# Mutating a nanobody against Armadillo repeat-containing kinesin-like protein 2

The starting design was a 116-residue nanobody that sat across a mostly helical surface of Armadillo repeat-containing kinesin-like protein 2, from flowering plants. Every structure and binding effect described here was computed, not measured.

Target sequence, possibly a single domain: MLREEGGIKALLGMVRSGNIDVIAQVARGLANFAKCESRGIIQGHNRGRSLLMEDGALAWLIANCNTASTSTRRHIELALCHLAQNEDNTTDFISSGGVKELVRISAESTREDIRNLAKKTLKLSRTFQAEMHAE

Starting nanobody: EVQLVESGGGLVQAGGSLRLFCAASGFTVSSADIAWLRQAPGKRREWVALIFAIGITIYADSVKDRFTISRDNAKNTVSLQMNSLKPEDTAIYFCAREDGPEGLLWGQGTQVTVSS

Here is the predicted structure of the unmutated complex.
């Protein structure tokens, strides 16, 4: 079955060019969309998984967290922090290695506000705390 | 200095159409990712549509194929064409852009009321 709802897929397709300016715009866009989703979750309604859990967006964010320019890396970190705040994303986030990256962001991001956002998210999620403790 | 102003709201019958506008000042709409969100009475805000700076658009499932987001770079505006309106589309509509790591900037909103 072909997926006809390819807005995020189309955005991700643009990074294949390798163009640094395009990659930076994609990373910024993903961060801003994740924030809009997080802020726009309807109270008391089915929240549903983020659109970013499909079409490879989460995998791309995780794979590029340490290989991008400082500005691009910051946007990837923000996207991950916002995605982690939605409990409907938890299974995909854990299975993709997202908790490990969120822990790293909380300790190692060059921006204090991003480190604090990651720490806040980890502290408020019982599921992520359980995953970290399973060691 | 940076400001977003929504307009174009009003009262419309179910099945009708409306076009909303978001006028930006202090920045260029083509350099930003701009979203429409809405808030119905007694509910939290939900995202509706987003146009990325790079030009790609995405929509919430509830409005897909009925709403179209677009921008006019010459007028520095983003618009939302809303067709096939339903009573559940009744809400205050806001356009928004990012404002720091946790914040969004939006205007005062424009009321859309869809009567049956």
């Amino acid at each position: 079955m072909l997926r006809e709802e390819g807005g995020i897929k189309a955005l991700l397709g643009m990074v294949r060019s390798g163009n640094i300016d395009v990659i930076a715009q994609v990373a910024r866009g993903l961060a801003n969309f994740a924030k809009c989703e997080s802020r726009g979750i309807i109270q008391g309604h089915n929240r549903g998984r983020s659109l970013l859990m499909e079409d490879g967006a989460l995998a791309w964010l995780i794979a590029n967290c340490n290989t991008a320019s400082t500005s691009t890396r910051r946007h990837i970190e923000l996207a991950l922090c916002h995605l982690a705040q939605n409990e409907d994303n938890t299974t995909d986030f854990i299975s993709s290695g997202g908790v490990k990256e969120l822990v790293r962001i909380s300790a190692e991001s060059t921006r204090e506000d991003i480190r604090n956002l990651a720490k806040k998210t980890l502290k408020l999620s019982r599921t992520f705390q359980a995953e970290m403790h399973a060691e | 200095e940076v400001q977003l102003v929504e307009s174009g709201g009003g009262l419309v019958q179910a099945g009708g159409s409306l076009r909303l506008f978001c006028a930006a000042s202090g920045f260029t709409v083509s350099s930003a990712d701009i979203a429409w969100l809405r808030q119905a009475p007694g509910k939290r805000r939900e995202w509706v549509a987003l146009i990325f700076a790079i030009g790609i658009t995405i929509y919430a499932d509830s409005v897909k194929d009925r709403f179209t987001i677009s921008r006019d770079n010459a007028k520095n505006t983003v618009s939302l064409q809303m067709n096939s309106l339903k009573p559940e589309d009744t809400a205050i509509y806001f356009c928004a852009r990012e404002d720091g790591p946790e914040g969004l900037l939006w205007g005062q909103g424009t009321q859309v009321t869809v009567s049956s």

Numbering is sequential along each chain rather than by an antibody scheme, and residues are the nanobody's unless assigned to the target.

CDR2 laid Leu50, Phe52, Ile54, Ile56 and Ile58 over a largely hydrophobic patch that included target Leu11, Met14 and Phe33, with framework Trp47 alongside. Asp33 in CDR1 formed a salt bridge with target Arg28 and a hydrogen bond to target Asn32. CDR3 ran past target Lys35 and Arg39, holding both through its backbone.

## The Phe33 patch and the CDR3 loop

The first mutation, p.Leu50Ile in CDR2, was predicted to be beneficial and gave the new working design. Both side chains rested on target Phe33, so the contacts offered no clear explanation, although isoleucine's branching may have fitted the ring better.

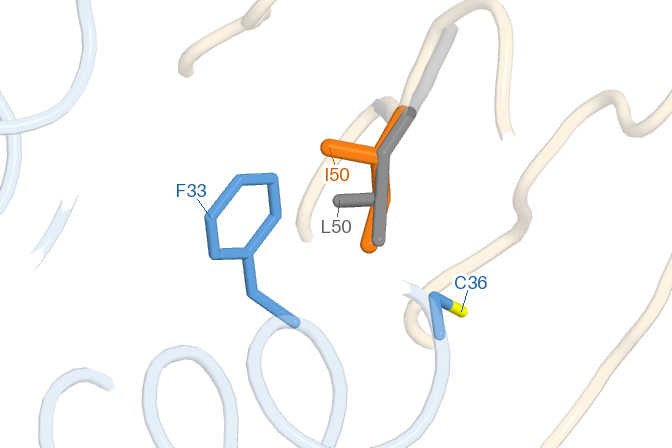
The p.Leu50Ile site with target Phe33 and Cys36, showing the old side chain in gray, the new one in orange and target residues in blue. These views use one predicted model apiece and draw its polar contacts as dashes; some don't hold up in repeat predictions, and the text doesn't count them.

In CDR3, p.Gly100Ala was strongly disfavored by the calculation. The glycine backbone had hydrogen-bonded to target Lys35, and the mutant could not be placed reliably on the target. The added methyl group may have altered the loop's preferred shape.

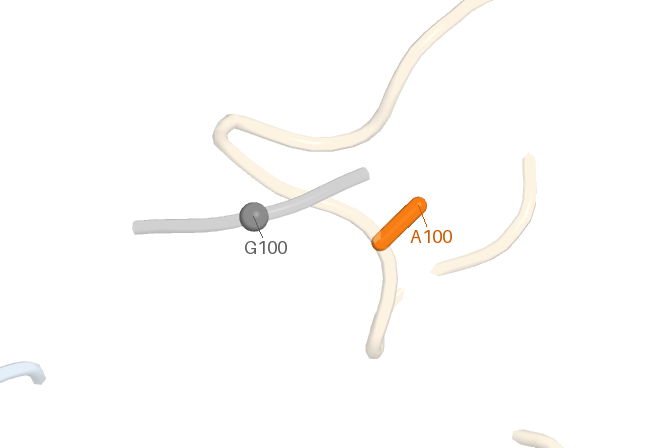
The p.Gly100Ala mutant laid onto the earlier pose, with no target residue near enough to draw.

Predicted binding was weaker with p.Glu98Pro. Proline touched target Asn32 just as glutamate had, so the cost may have come from its constrained backbone.

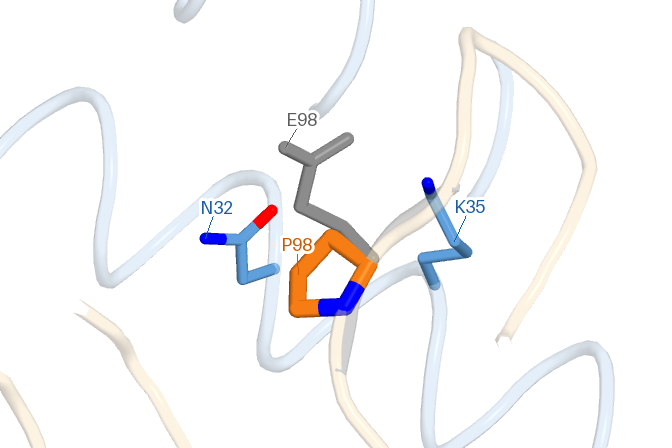
The p.Glu98Pro site beside target Asn32 and Lys35.

The combination p.Ser31Phe/p.Thr57Val/p.Glu98Asp/p.Gly100Asp was predicted to be neutral and was not kept. Positions 31 and 57 interacted as before. Asp98 gained a salt bridge to target Lys35, whose backbone partner switched from Gly100 to Pro101. Asp100 paired with target Arg111 but also approached target Asp113, so attraction and repulsion may have cancelled. In this company, at least, Gly100 was replaceable.

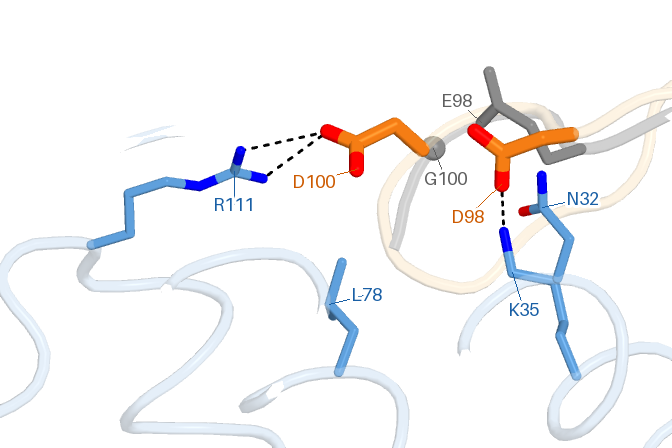
The p.Glu98Asp/p.Gly100Asp sites among target Asn32, Lys35, Leu78 and Arg111.

A design carrying p.Gly100Ala/p.Glu102Asp was expected to be a much weaker binder. Ala100 kept the backbone bond to target Lys35, but the shorter Asp102 lost glutamate's hold on the target: a salt bridge to Lys120, packing against Leu117 and a backbone bond to Arg39. The nanobody also shifted, taking Ile56 off target Ala10.

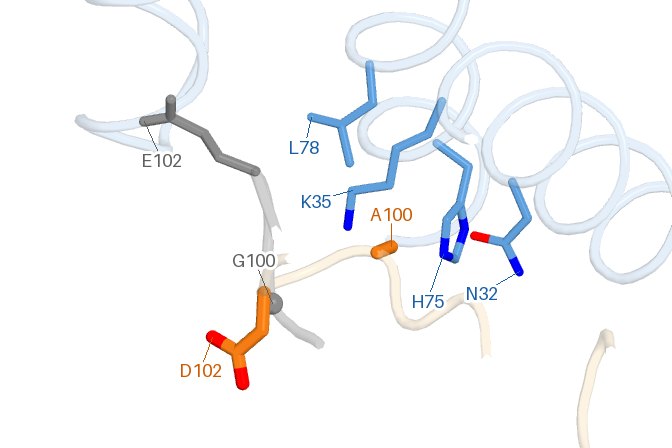
The p.Gly100Ala/p.Glu102Asp sites with target Asn32, Lys35, His75 and Leu78, the old binder laid onto the new pose.

## The CDR2 ridge and its polar neighbors

With p.Ala32Gly/p.Ile54Leu/p.Ile56Thr/p.Leu104Ala, predicted binding was far weaker, and no dependable complex emerged. The two isoleucines had covered target Ala10, Leu11, Met14 and Gln25, while Leu104 had lain against target Lys35, Cys36 and Arg39. Lost hydrophobic surface was a plausible cause, though no single mutation could be blamed.

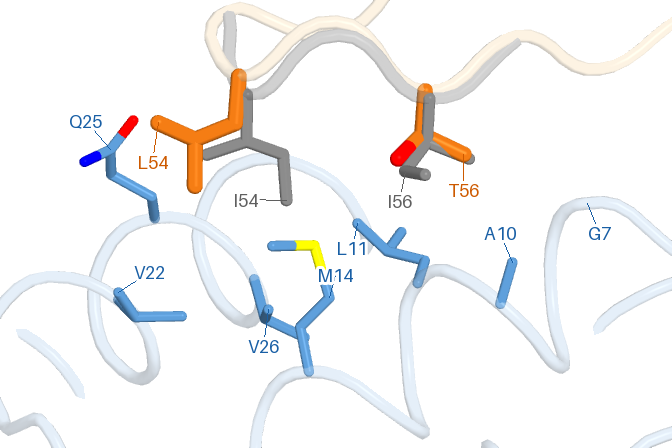
The p.Ile54Leu/p.Ile56Thr sites on the earlier pose, near target Ala10, Leu11, Met14 and Gln25.

The calculation also heavily disfavored p.Ile54Val/p.Gly100Ala, leaving its binding mode uncertain. Valine trimmed a side chain that had touched target Leu11, Met14 and Gln25. However, p.Gly100Ala had been very costly alone, so this said little about valine.

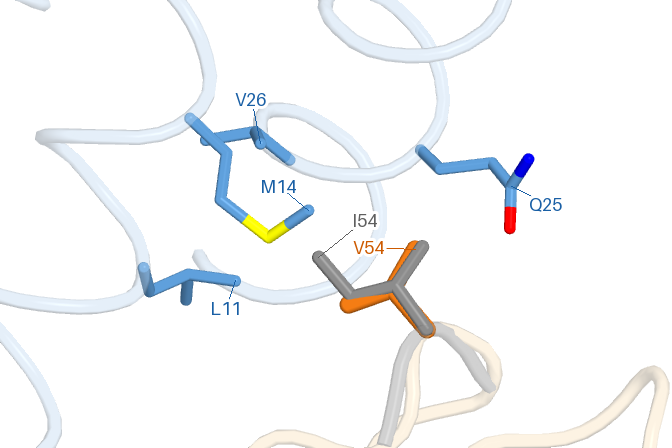
The p.Ile54Val site on the earlier pose, with target Leu11, Met14, Gln25 and Val26.

Next, p.Asp33Asn/p.Phe52Leu/p.Glu98Gln/p.Glu102Leu was predicted to be highly deleterious and yielded no trustworthy pose. It removed the charges that had paired with target Arg28 and Lys120, along with the ring that had covered target Leu11, Gly29 and Phe33. Any of these losses could have mattered.

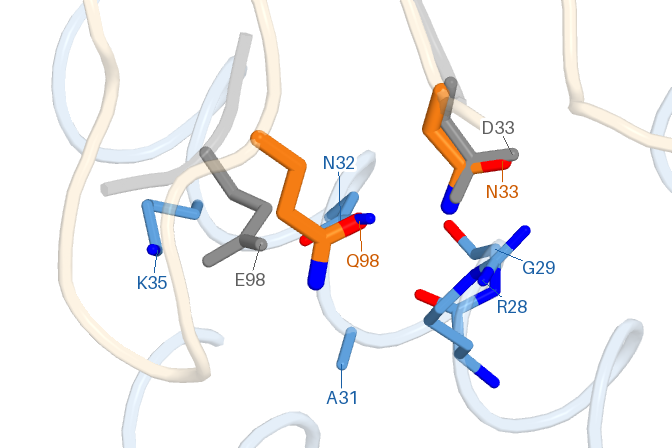
The p.Asp33Asn/p.Glu98Gln sites on the earlier pose, beside target Arg28, Asn32 and Lys35.

## The CDR3 tip and the Arg28 region

The single mutation p.Pro101Asp weakened predicted binding. Proline had rested on target Asp113, with its backbone bonded to target His82. Aspartate formed salt bridges to target Arg74 and Arg111, but brought its negative charge close to that same Asp113. Meanwhile, Glu102 let go of target Leu117 and Lys120. The new ion pairs apparently did not repay the repulsion and the neighboring losses.

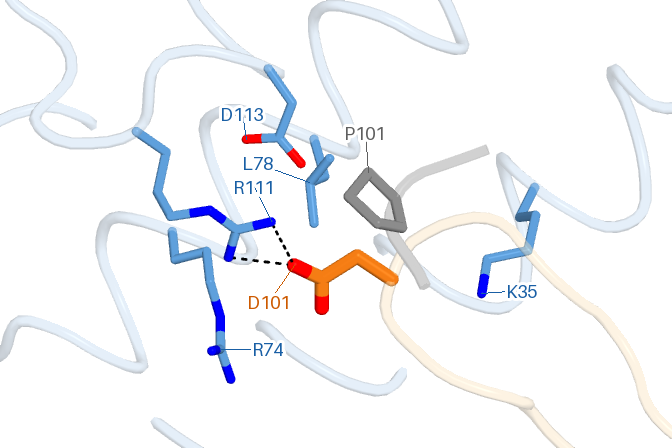
The p.Pro101Asp site among target Lys35, Arg74, Leu78, Arg111 and Asp113.

A far weaker binder was expected from p.Asp33Glu/p.Phe52Tyr/p.Glu102Tyr/p.Leu104Glu. With no credible pose, only the old contacts offered clues. The mutations lengthened the partner of target Arg28, brought a hydroxyl to the hydrophobic patch, removed the charge facing target Lys120 and replaced a packed leucine with an acid.

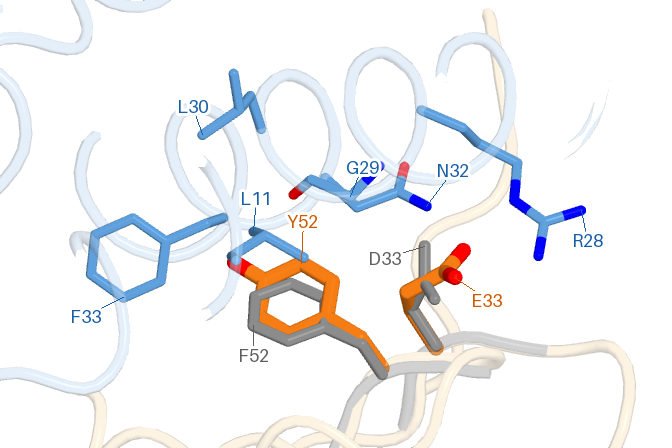
The p.Asp33Glu/p.Phe52Tyr sites on the earlier pose, with target Leu11, Arg28, Asn32 and Phe33.

The set p.Asp33Asn/p.Ile54Ser/p.Glu98Asn/p.Gly100Ser was strongly disfavored in the calculation, which found no convincing placement. Asparagine could not retain the salt bridge to target Arg28, and serine offered little nonpolar surface to target Leu11 and Met14. Their effects could not be separated from the CDR3 changes.

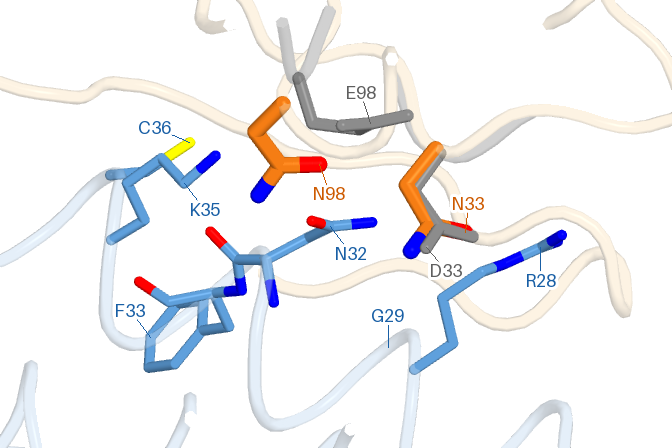
The p.Asp33Asn/p.Glu98Asn sites on the earlier pose, near target Arg28, Asn32, Lys35 and Cys36.

For p.Ser31Asp/p.Ala32Glu/p.Ile54Val/p.Glu98Leu, predicted binding was stronger, and all four mutations joined Ile50 in the working design. The pose shifted, and target Arg28 exchanged its salt bridge with Asp33 for bridges with Glu32 and Asp99, while keeping its bond to the backbone at position 31. Leu98 reached target Cys36 as well as Asn32. Val54 held target Met14 and Gln25 but gave up Leu11. More acid around the arginine and better nonpolar packing at position 98 may both have helped.

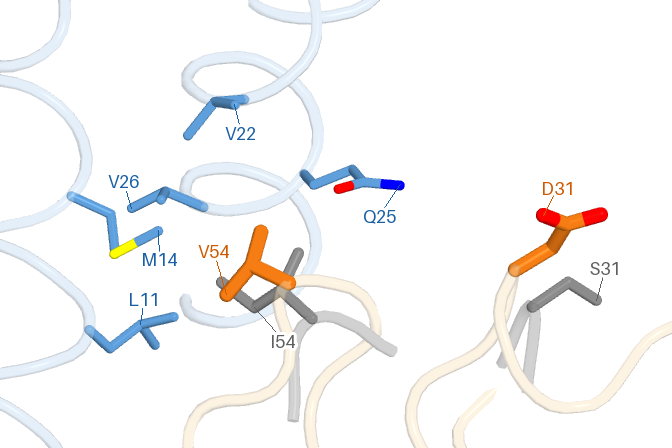
The p.Ser31Asp/p.Ile54Val sites with target Leu11, Met14, Val22, Gln25 and Val26.

On that background, p.Glu32Ala/p.Ile56Thr/p.Asp99Gln/p.Gly103Tyr was predicted to be severely deleterious, with no reliable pose. It removed both new partners of target Arg28, made position 56 more polar against target Leu11 and Met14, and added bulk where glycine had only grazed target Lys35 and Arg39.

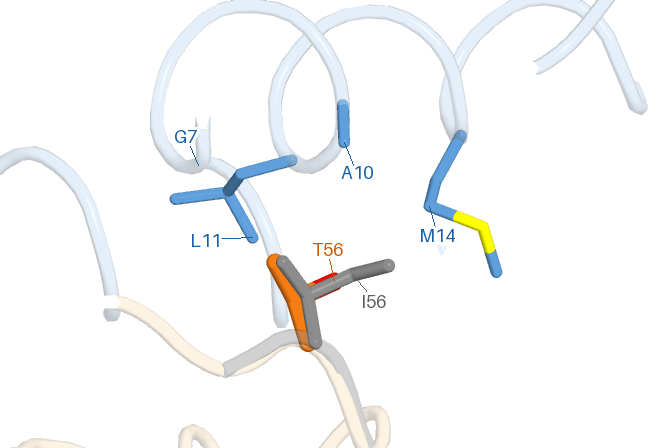
The p.Ile56Thr site on the earlier pose, beside target Gly7, Ala10, Leu11 and Met14.

## The CDR2 and CDR3 packing surfaces

Predicted binding fell sharply with p.Ile50Pro. Isoleucine had leaned on target Phe33, whereas proline made no lasting target contact, although Trp47 returned to that ring. Proline lacks a backbone NH and may also have disturbed the nanobody's strand.

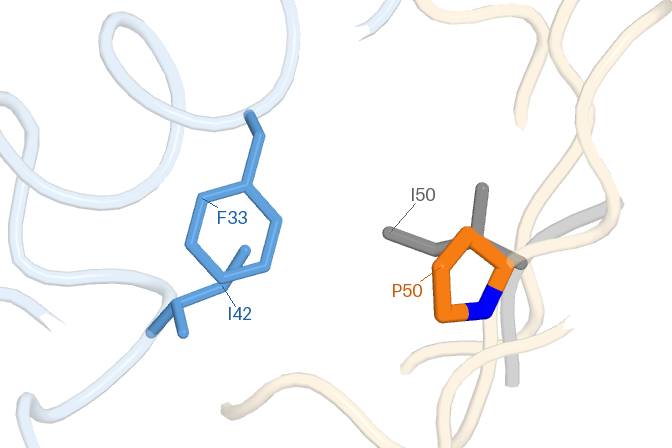
The p.Ile50Pro site with target Phe33 and Ile42.

The pair p.Phe52Trp/p.Pro101Phe was favored by the calculation and entered the working design. Phe52 had by then been resting on just Leu11 and Gly29 of the target. The larger indole added target Gly7, Ile8 and Phe33, plus a hydrogen bond to the target's Gly29 backbone. Pro101 no longer had a steady partner, but phenylalanine settled among target Arg74, His75, Leu78, Arg111 and Ile114. Asp33 also regained target Arg28 as Asp99 released it. Both rings plausibly filled unused space, though neither was tested alone.

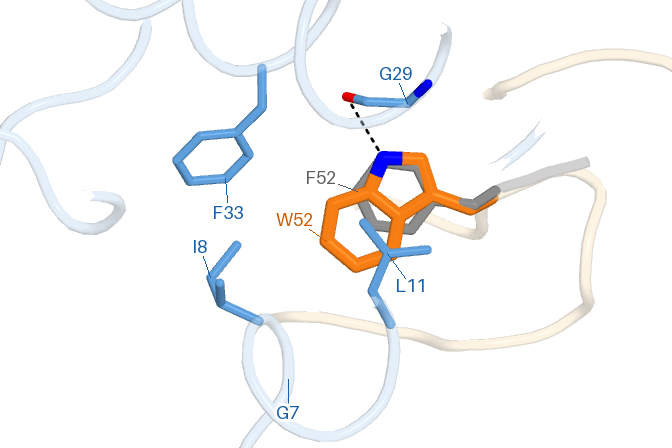
The p.Phe52Trp site among target Gly7, Ile8, Leu11, Gly29 and Phe33.

Adding p.Val54Leu/p.Tyr59Lys/p.Leu98Tyr/p.Gly103Asp was expected to give a weaker binder. Leu54 and Tyr98 found no new partners, while Lys59 and Asp103 merely brushed target Glu4 and Lys35, respectively. The cost seemed indirect: Trp47 lost its packing against target Ile41, Gly100 its bond to target Lys35, and Phe101 its contact with target Ile114.

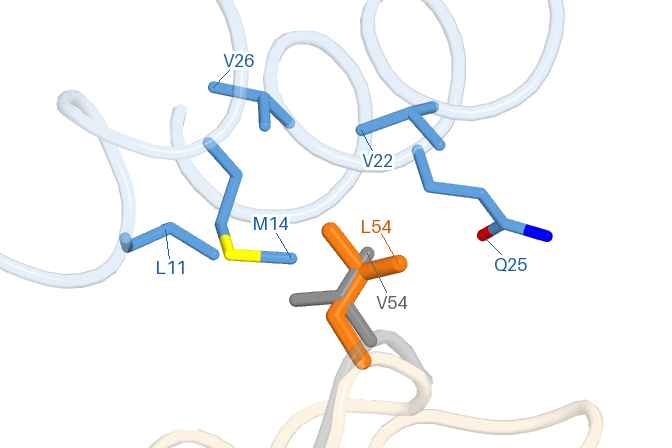
The p.Val54Leu site near target Leu11, Met14, Val22, Gln25 and Val26.

## The whole interface

The best design carried p.Ser31Asp/p.Ala32Glu/p.Leu50Ile/p.Phe52Trp/p.Ile54Val/p.Glu98Leu/p.Pro101Phe. Its interface was modelled with confidence, and its predicted binding was far stronger than the starting design's.

Final nanobody: EVQLVESGGGLVQAGGSLRLFCAASGFTVSDEDIAWLRQAPGKRREWVAIIWAVGITIYADSVKDRFTISRDNAKNTVSLQMNSLKPEDTAIYFCARLDGFEGLLWGQGTQVTVSS

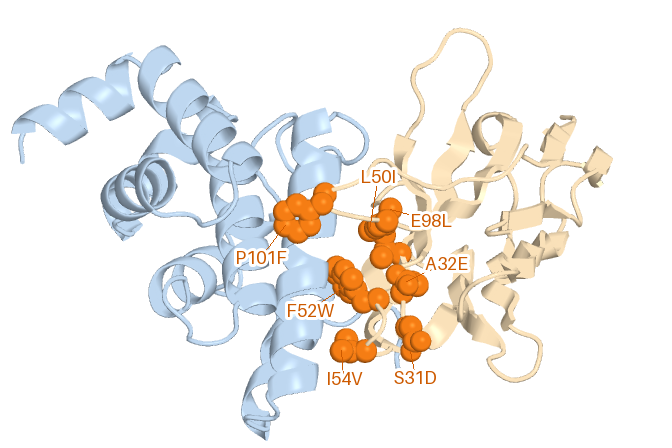
The whole final complex, with the target pale blue, the binder pale orange and side chains that differ from the start as orange spheres.

The predictions favored a hydrophobic CDR2 over the target's Leu11, Met14 and Phe33 patch, with a large aromatic at 52, branched aliphatic residues at 50, 54, 56 and 58, and Trp47 alongside. They also favored an acidic CDR1 facing target Arg28, leucine at 98 against target Asn32 and Cys36, and an aromatic at 101 beside target Leu78. Most of these preferences came from combined mutations, so individual credit remained uncertain.

The clearest things to avoid, each disfavored on its own, were proline at 50 or 98, alanine at 100 and aspartate at 101. Replacing Asp33, Ile56, Glu102 or Leu104 also accompanied much weaker predicted binding every time, though always together with other mutations.